# Designing a minibinder against a Rhodococcus DUF3168 protein

The target is a DUF3168 domain-containing protein from Rhodococcus.

Target sequence: MNITQYKQQIVDELEAIGVTVFAGGMRKQAPPYVQLYPAQNYIDVVKTTIGKNDFNIMVTFNLSIIAGPEDKDSTLDHLNSLTSKCLFVVKELDDVQVTSFVAVDQNGGRLLASNIAFSNTLNIQAVDL

Starting binder sequence: SLAEQKAARREAKSLAAEIARASLETVRRFAELYKERFGIDFSEPVRVHEEAAGDEERVSREWRRHLGGFNLDELRESRRLFEEALAQ

In silico complex, binder last:
């Protein structure tokens, strides 16, 4: 399985439980939404697994969860719900952590948002390239 | 299939946790058997196991880096070798 296939699998699982996910360029979309994107240490090559025809990598993604305006009474409940749904999809993966749960400045307003980081190991074979 | 990939991830995590709880001597034997039979060098996770001094989550995470991506058949063989190392 390559990285693109793995990313699409995460998107498909999130969409199957009703979570709107963007995994590419940002579209014009009102909250709530979730963005799936690479973490800063996106690809870590597992050097002891480098063989002639395959190798392992550990890939790390972020799920950026934007729930809505900070000053709307229901936004915290929506953020809690979206964060829980995203955690349910990724809970069995590696290094799962809610790295932030804050208000952010975006689009001229303050939005409640959270971020989930997670990692997974992929075996990359020559046939996957 | 998706179901097989999820089952493999669960097995890799389970086996990594069992290895992380094993003695360093058992883990060294496992790595030696694995190298001998499959030519895979697990010296890095053995080194992490030695250096982590009982930090089981750090050790388990390192083994998941190496066992992750294996299919169920490969994980079954890995478990057999680990059980063989335990018996010695």
């Amino acid at each position: 399985m390559n990285i693109t296939q793995y990313k699409q699998q995460i998107v498909d699982e999130l969409e199957a439980i009703g979570v709107t996910v963007f995994a590419g360029g940002m579209r014009k979309q009102a909250p709530p939404y979730v963005q799936l994107y690479p973490a800063q240490n996106y690809i870590d090559v597992v050097k002891t697994t480098i063989g002639k025809n395959d190798f392992n990598i550990m890939v790390t993604f972020n799920l950026s969860i934007i729930a809505g305006p900070e000053d709307k009474d229901s936004t915290l409940d929506h953020l809690n719900s979206l964060t829980s749904k995203c955690l349910f999809v990724v809970k069995e993966l590696d290094d799962v952590q809610v790295t932030s749960f804050v208000a952010v400045d975006q689009n001229g307003g303050r939005l409640l948002a959270s971020n989930i980081a997670f990692s997974n190991t992929l075996n990359i074979q020559a046939v996957d390239l | 299939s998706l179901a097989e990939q999820k089952a493999a991830r669960r097995e890799a995590k389970s086996l990594a946790a069992e290895i992380a709880r094993a003695s360093l001597e058992t883990v060294r034997r496992f790595a030696e058997l694995y190298k001998e039979r499959f030519g895979i060098d697990f010296s890095e996770p053995v080194r992490v196991h030695e250096e982590a001094a009982g930090d089981e989550e750090r050790v388990s995470r390192e083994w998941r880096r190496h066992l992750g991506g294996f299919n169920l058949d490969e994980l079954r063989e890995s478990r057999r070798l680990f059980e063989e190392a335990l018996a010695q």

All structures and binding outcomes here are computed predictions, not laboratory measurements.

## 1. Leu2Phe and Ser78Leu

Introduced into the starting binder, Leu2Phe and Ser78Leu produce no net change in predicted binding. Leu2, in helix 1, rests against target Gln9, and the larger phenylalanine also reaches target Glu13. Position 78, in helix 5, has no lasting contact with either side chain. Elsewhere, binder Arg65 gains a backbone hydrogen bond while Gln5 and His66 lose hydrogen bonds, so the changes may cancel. The starting design remains the running best.

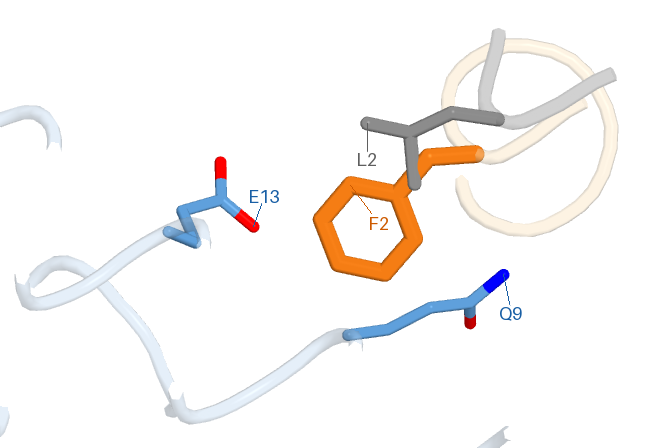
Leu2Phe, with the old side chain in gray, the new one in orange, and target Gln9 and Glu13 in blue. Here and below, any dashes link polar atoms that lie close in one sampled model; the description keeps to bonds found in a majority of the models.

## 2. Ser1Asp, Leu2Phe and Lys6Met

According to the model, Ser1Asp, Leu2Phe and Lys6Met together likely enhance binding greatly. Position 1 stays free of the target, but Phe2 now lies against target Gln9, Ile10, Glu13 and Val89. One turn along helix 1, Met6 trades the lysine's salt bridge to target Glu13 for packing against Glu92 and Leu93. Binder Arg9 and Lys13 also engage target Glu92, while Arg10 loses its salt bridge there.

Phe2 reaches less of the target in variant 1, which suggests that a nonpolar neighbor helps seat the ring, although no mutation is tested alone. All three are carried forward.

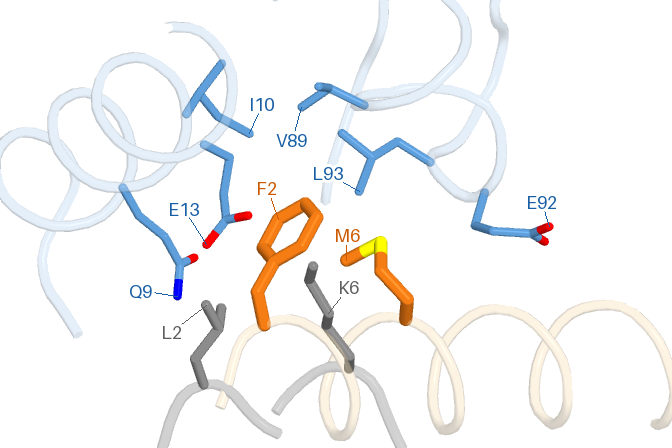
Leu2Phe and Lys6Met beside target Gln9, Ile10, Glu13, Val89, Glu92 and Leu93.

## 3. Phe2Pro, Val59Pro and Gly68Ala

With Phe2Pro, Val59Pro and Gly68Ala on the binder, predicted binding is far down against the running best. The model finds no reliable bound arrangement, so only the former contacts offer clues. Proline removes the ring that covers target Ile10 and Val89. In binder helix 4, Val59 has no lasting target contact, but a proline there could break the helix, and Gly68 only grazes target Thr121. None of the mutations is kept.

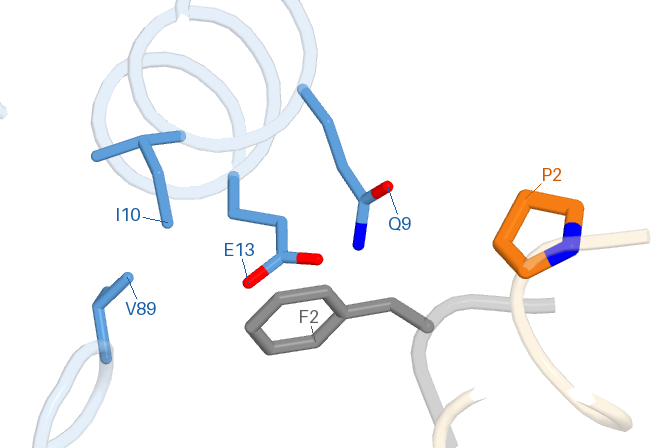
Phe2Pro with target Gln9, Ile10, Glu13 and Val89.

## 4. Phe2Pro, His66Gly and Gly68Ala

The variant carrying Phe2Pro, His66Gly and Gly68Ala, modelled with the target, is seemingly a much weaker binder. Its placement is again uncertain. Besides the Phe2 ring, it gives up the helix 4 histidine that lies against target Val46 and Thr48. Stripping side chains from separate patches plausibly explains the loss, though Gly68Ala may contribute. The running best is unchanged.

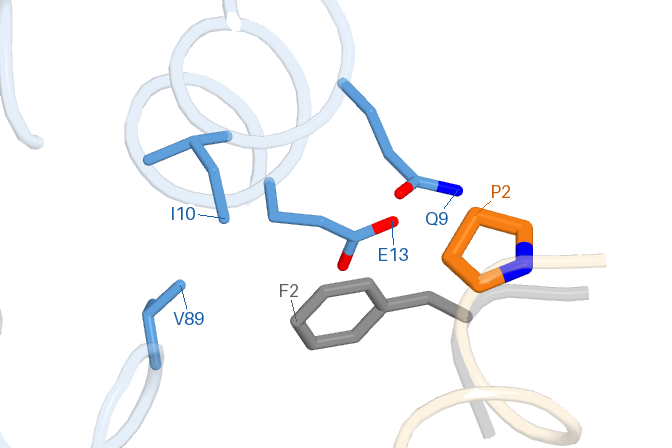
Phe2Pro, overlaid on the earlier design's pose, with target Gln9, Ile10, Glu13 and Val89.

## 5. Tyr34Glu and Glu74Gln

Introduced into the running best, Tyr34Glu and Glu74Gln produce a gain in predicted binding. Position 34, in helix 2, stays out of the interface. In helix 5, Glu74 has no regular partner, whereas Gln74 settles against target Ile50, as does binder Phe70 from the nearby loop. A neutral amide should be easier than a carboxylate to place beside isoleucine, but an indirect effect of Glu34 cannot be excluded. Both mutations join the running best.

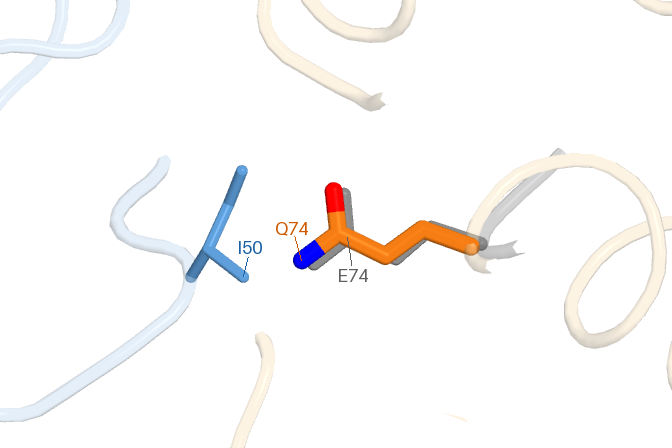
Glu74Gln beside target Ile50.

## 6. Pro45Ala and Leu72Ala

By the model's account, Pro45Ala and Leu72Ala likely have no net effect on binding. Pro45, in helix 3, merely brushes target Thr48, and alanine loses that touch. Position 72, in helix 5, holds no contact before or after. Binder Gln74 also leaves target Ile50, suggesting that this contact is dispensable. The variant is set aside.

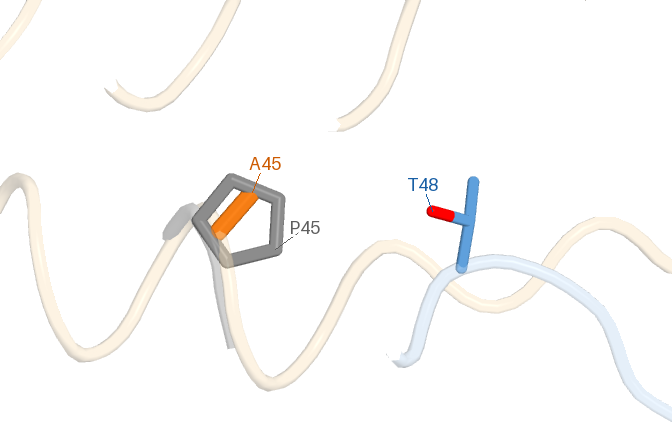
Pro45Ala with target Thr48.

## 7. Met6Leu, Ile40Leu and Phe42Ala

Met6Leu, Ile40Leu and Phe42Ala on the binder send predicted binding far below the running best. No dependable complex emerges. Branched leucine may fit target Glu92 and Leu93 less well than flexible methionine. In the binder loop before helix 3, Ile40 only skims target Thr48 and Thr49, but Phe42 presses on Thr48, and alanine cannot fill its space. The effects are inseparable, and none of the mutations is retained.

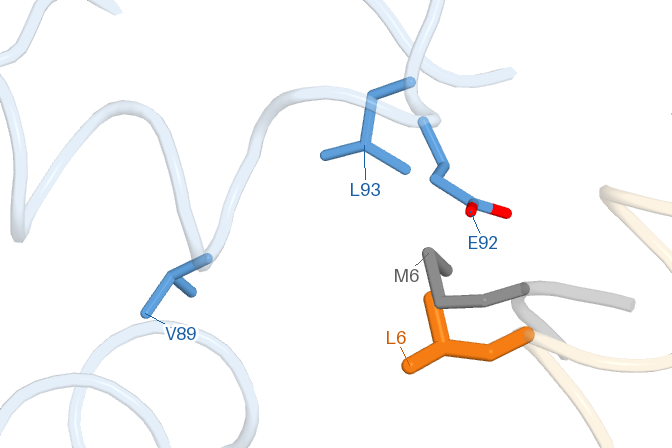
Met6Leu with target Val89, Glu92 and Leu93.

## 8. Glu44Gln and His66Pro

Modelled with the target, the Glu44Gln and His66Pro variant appears to bind far more weakly. It cannot be placed with confidence. In helix 3, glutamine removes the charge that pairs binder Glu44 with target Lys47. Proline removes the histidine's packing against target Val46 and Thr48 and its hydrogen bond to Thr48, and may also distort helix 4. The running best stands.

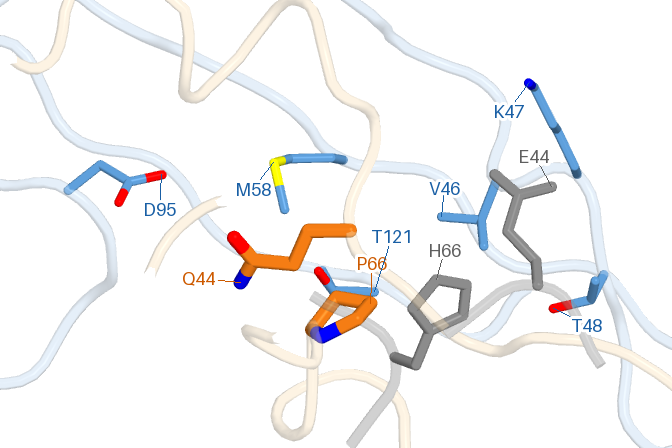
His66Pro and Glu44Gln with target Val46, Lys47, Thr48, Met58, Asp95 and Thr121.

## 9. Pro45Ala, Leu72Ala and Ser78Leu

Added to the running best, Pro45Ala, Leu72Ala and Ser78Leu produce a gain in computed binding. None of the new side chains holds on to the target. Binder Phe70 extends its packing to target Thr48, while Gln74 lets go of target Ile50.

Only Ser78Leu distinguishes this design from variant 6, so it makes the difference in this background, although it brings no gain alongside Leu2Phe in variant 1. Leucine favors helices more than serine does and might adjust helix 5 and the Phe70 loop, but the contacts do not establish this. All three mutations are carried forward.

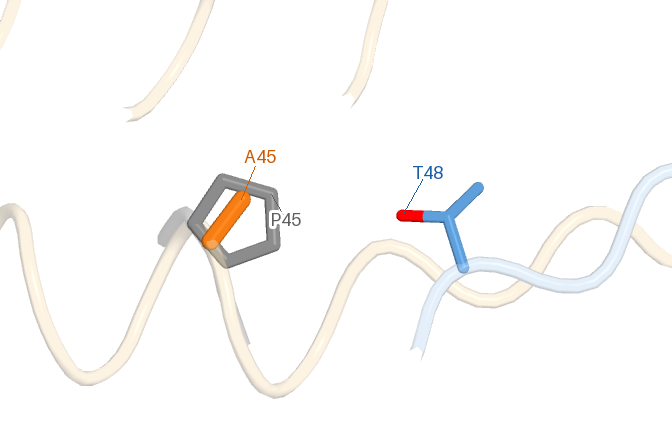
Pro45Ala shown with target Thr48.

## 10. Glu44Trp and Arg65Ile

The model indicates that Glu44Trp and Arg65Ile likely diminish binding greatly. Tryptophan loses the contact that Glu44 makes with target Lys47. In helix 4, Ile65 keeps the packing against target Met58 and the backbone hydrogen bond to Thr121, and adds Val46, but cannot form the arginine's salt bridge with target Asp44. Extra nonpolar contact seems a poor exchange for these charged partners. Neither mutation is kept.

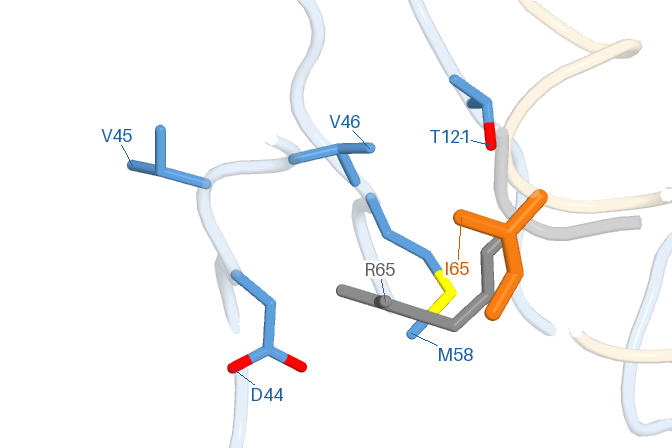
Arg65Ile with target Asp44, Val45, Val46, Met58 and Thr121.

## 11. Arg10Glu, Lys13Leu and Arg65Glu

With Arg10Glu, Lys13Leu and Arg65Glu on the binder, expected binding is sharply down, and the bound geometry is unresolved. In the running best, Arg10 and Lys13 of helix 1 lie against target Glu92, the lysine adding a salt bridge and a hydrogen bond to its backbone. Binder Arg65 pairs with target Asp44. Leucine cannot make the lysine's polar bonds, and the new glutamates probably repel these acidic residues. The variant is dropped.

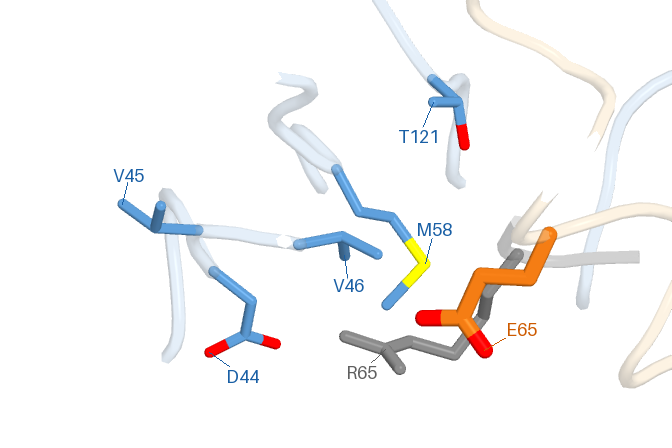
Arg65Glu with target Asp44, Val45, Val46, Met58 and Thr121.

## 12. Lys13Val, Asp41His and Gly68Ser

The modelled variant with Lys13Val, Asp41His and Gly68Ser is seemingly a far weaker binder, with no trustworthy placement on the target. Valine has neither the reach nor the charge with which Lys13 holds target Glu92. The other sites are peripheral: loop residue Asp41 skims target Lys47 to Thr49, and Gly68 grazes target Thr121. Losing the lysine is a plausible cause, but so is crowding at position 68. The running best is retained.

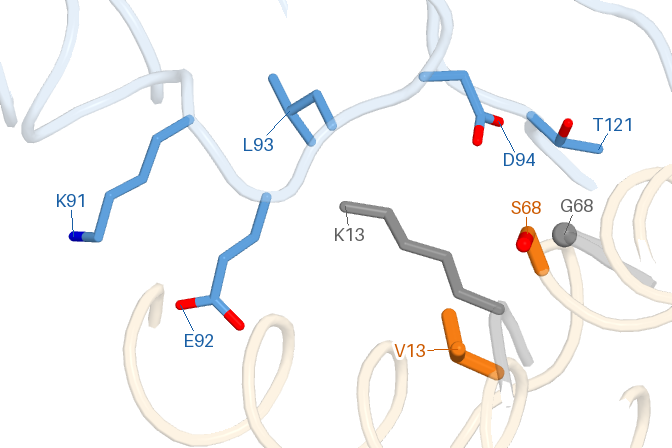
Lys13Val and Gly68Ser with target Lys91, Glu92, Leu93, Asp94 and Thr121.

## 13. Lys13His, Ile40Tyr and Arg61Asn

Introduced together, Lys13His, Ile40Tyr and Arg61Asn produce a loss in predicted binding. His13 hydrogen-bonds to target Asp94 in place of the lysine's hold on Glu92. In helix 4, the short, neutral Asn61 scarcely reaches target Asp95, with which arginine forms a salt bridge. Loop residue Tyr40 gains packing against target Ile50, apparently too little to offset the lost ion pairs. These mutations are not adopted.

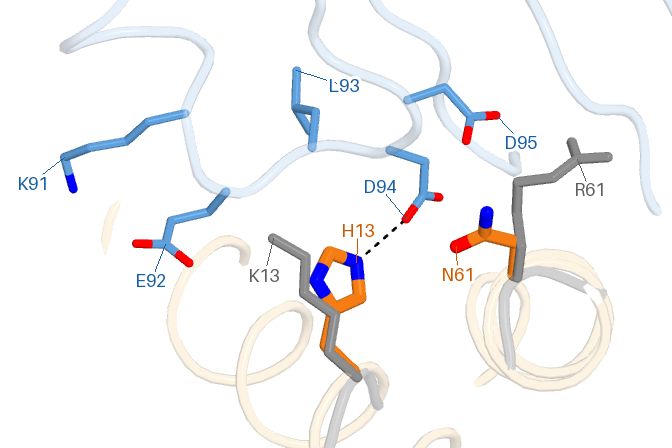
Lys13His and Arg61Asn with target Lys91, Glu92, Leu93, Asp94 and Asp95.

## 14. Met6Gln, Arg9Gly and Lys13Gln

From the model's results, Met6Gln, Arg9Gly and Lys13Gln likely weaken binding severely. No well-defined complex is predicted. All three original side chains meet target Glu92, and Arg9 also hydrogen-bonds to target Asn120 and the backbone of Thr121. The glutamines make position 6 polar and position 13 neutral, while glycine removes a side chain and may loosen helix 1. The running best stays in place.

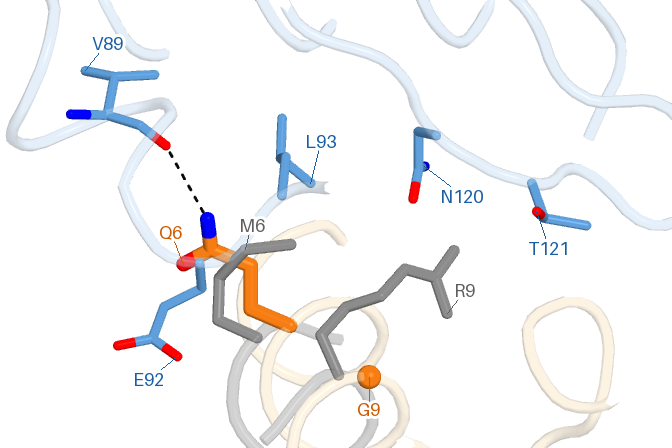
Met6Gln and Arg9Gly with target Val89, Glu92, Leu93, Asn120 and Thr121.

## 15. Phe2Ser, Gln5Asn and Phe70Leu

Phe2Ser, Gln5Asn and Phe70Leu on the binder leave predicted binding far below the running best. Ser2 abandons the target patch around Ile10 and Val89, while Asn5, like glutamine, only brushes target Met1 and Gln9. Leu70 keeps target Ile50 but loses Thr48. Binder Met6, Arg9 and Lys13 also shed contacts, consistent with Phe2 anchoring helix 1, although Phe70Leu may share responsibility. Nothing is carried forward.

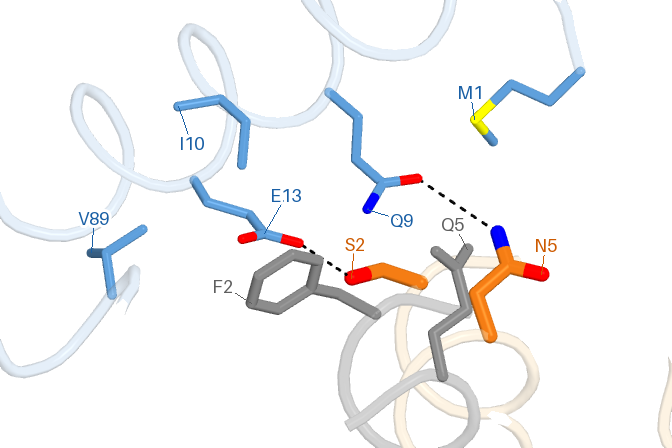
Phe2Ser and Gln5Asn with target Met1, Gln9, Ile10, Glu13 and Val89.

## 16. Arg64His, Arg65Leu and His66Leu

Modelled in complex, the variant with Arg64His, Arg65Leu and His66Leu in helix 4 appears a much weaker binder. Position 64 touches the target only lightly either way. Leu65 lies against target Val46 and Met58, and Leu66 against target Thr48 and Ile50, and both make backbone hydrogen bonds to target Asn56. However, the salt bridge to target Asp44 and the hydrogen bonds to Thr48 and Thr121 disappear, and binder Arg9 and Lys13 lose bonds to the target backbone. As in variant 10, nonpolar packing seems unable to replace polar pairing. The running best is unchanged.

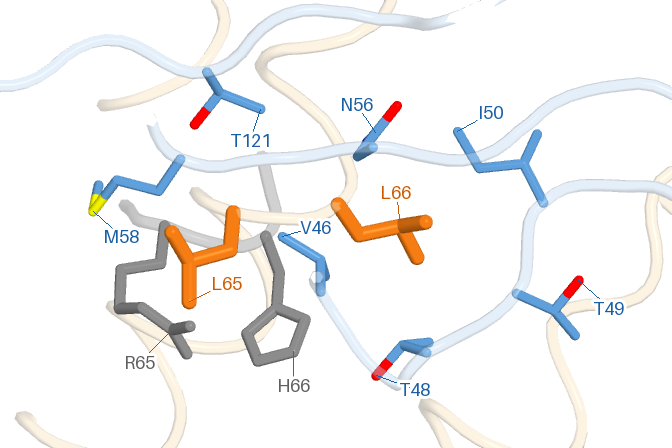
Arg65Leu and His66Leu with target Val46, Thr48, Thr49, Ile50, Asn56, Met58 and Thr121.

## 17. Phe2Ser and Met6Tyr

Placed in the running best, Phe2Ser and Met6Tyr produce a large loss in predicted binding. Ser2 retains only a glancing contact with target Glu13. Tyr6 lies against target Glu13 and Glu92 and hydrogen-bonds to Glu13 and the Val89 backbone, but leaves Leu93. Binder Arg9 and Lys13 again lose contacts, so a ring at position 6 apparently cannot stand in for one at position 2. Neither mutation is kept.

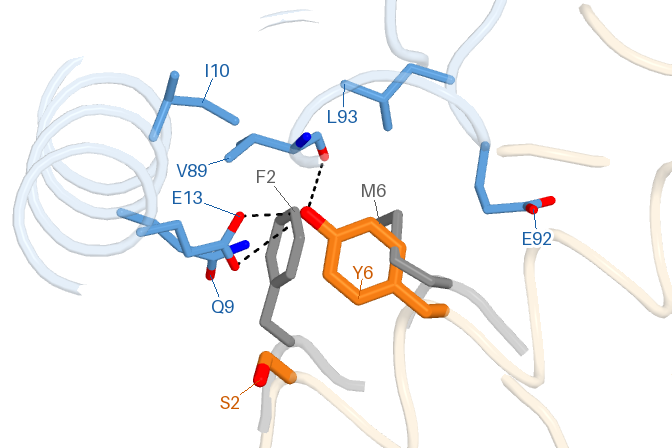
Met6Tyr and Phe2Ser with target Gln9, Ile10, Glu13, Val89, Glu92 and Leu93.

## 18. Phe2Pro, Gln5Glu and Lys13Arg

According to the model, Phe2Pro, Gln5Glu and Lys13Arg likely diminish binding greatly, and the binder's position is uncertain. Arginine preserves the charge facing target Glu92, and binder Gln5 is marginal to the interface. Suspicion therefore falls on the missing Phe2 ring, as in variants 3 and 4, although the other mutations are not shown to be harmless. The variant is not adopted.

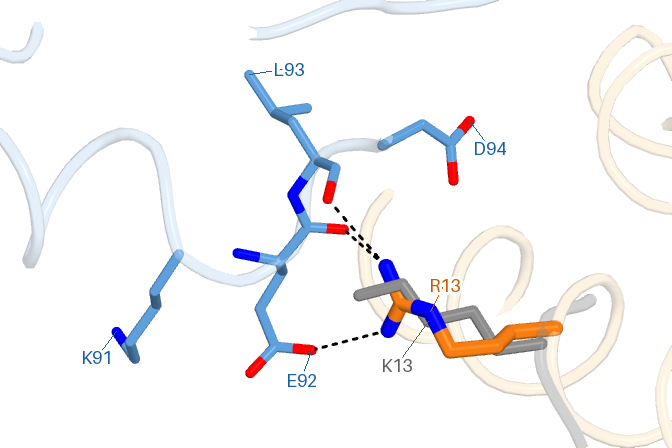
Lys13Arg with target Lys91, Glu92, Leu93 and Asp94.

## The resulting design and what the target favors

The best design overall is variant 9, which is predicted to bind far better than the starting design and has a confidently modelled interface. It carries Ser1Asp, Leu2Phe, Lys6Met, Tyr34Glu, Pro45Ala, Leu72Ala, Glu74Gln and Ser78Leu.

Final binder sequence: DFAEQMAARREAKSLAAEIARASLETVRRFAELEKERFGIDFSEAVRVHEEAAGDEERVSREWRRHLGGFNADQLRELRRLFEEALAQ

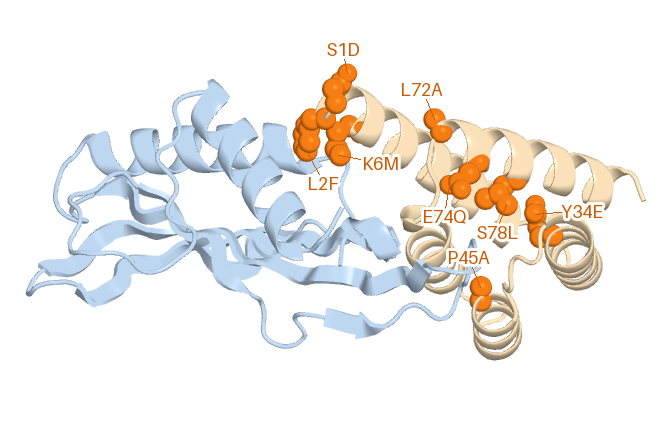
The whole final complex, with the target in pale blue, the binder in pale orange and the side chains that differ from the start as orange spheres.

Because the mutations come in groups, preferences at single positions are inferences. On binder helix 1, the predictions favor an aromatic ring at position 2, against target Ile10 and Val89, and a flexible nonpolar methionine at position 6, against target Glu92 and Leu93. Long basic side chains at positions 9, 10 and 13 surround target Glu92, with Arg9 also bonding to target Asn120 and Thr121.

On helix 4, they favor arginines at 61 and 65, paired with target Asp95 and Asp44, and a histidine at 66 that both packs against and hydrogen-bonds to target Thr48. The binder's loop rings, Phe42 and Phe70, cover the target's Thr48 and Ile50 region, and its acidic Glu44 faces target Lys47. Positions away from the interface, such as 78, can also help.

The predictions argue against shrinking Phe2, neutralizing or reversing the basic residues, and trading salt bridges and hydrogen bonds for hydrophobic bulk. New prolines and glycines in the contacting helices are also best avoided, since they appear only in variants predicted to bind far more weakly.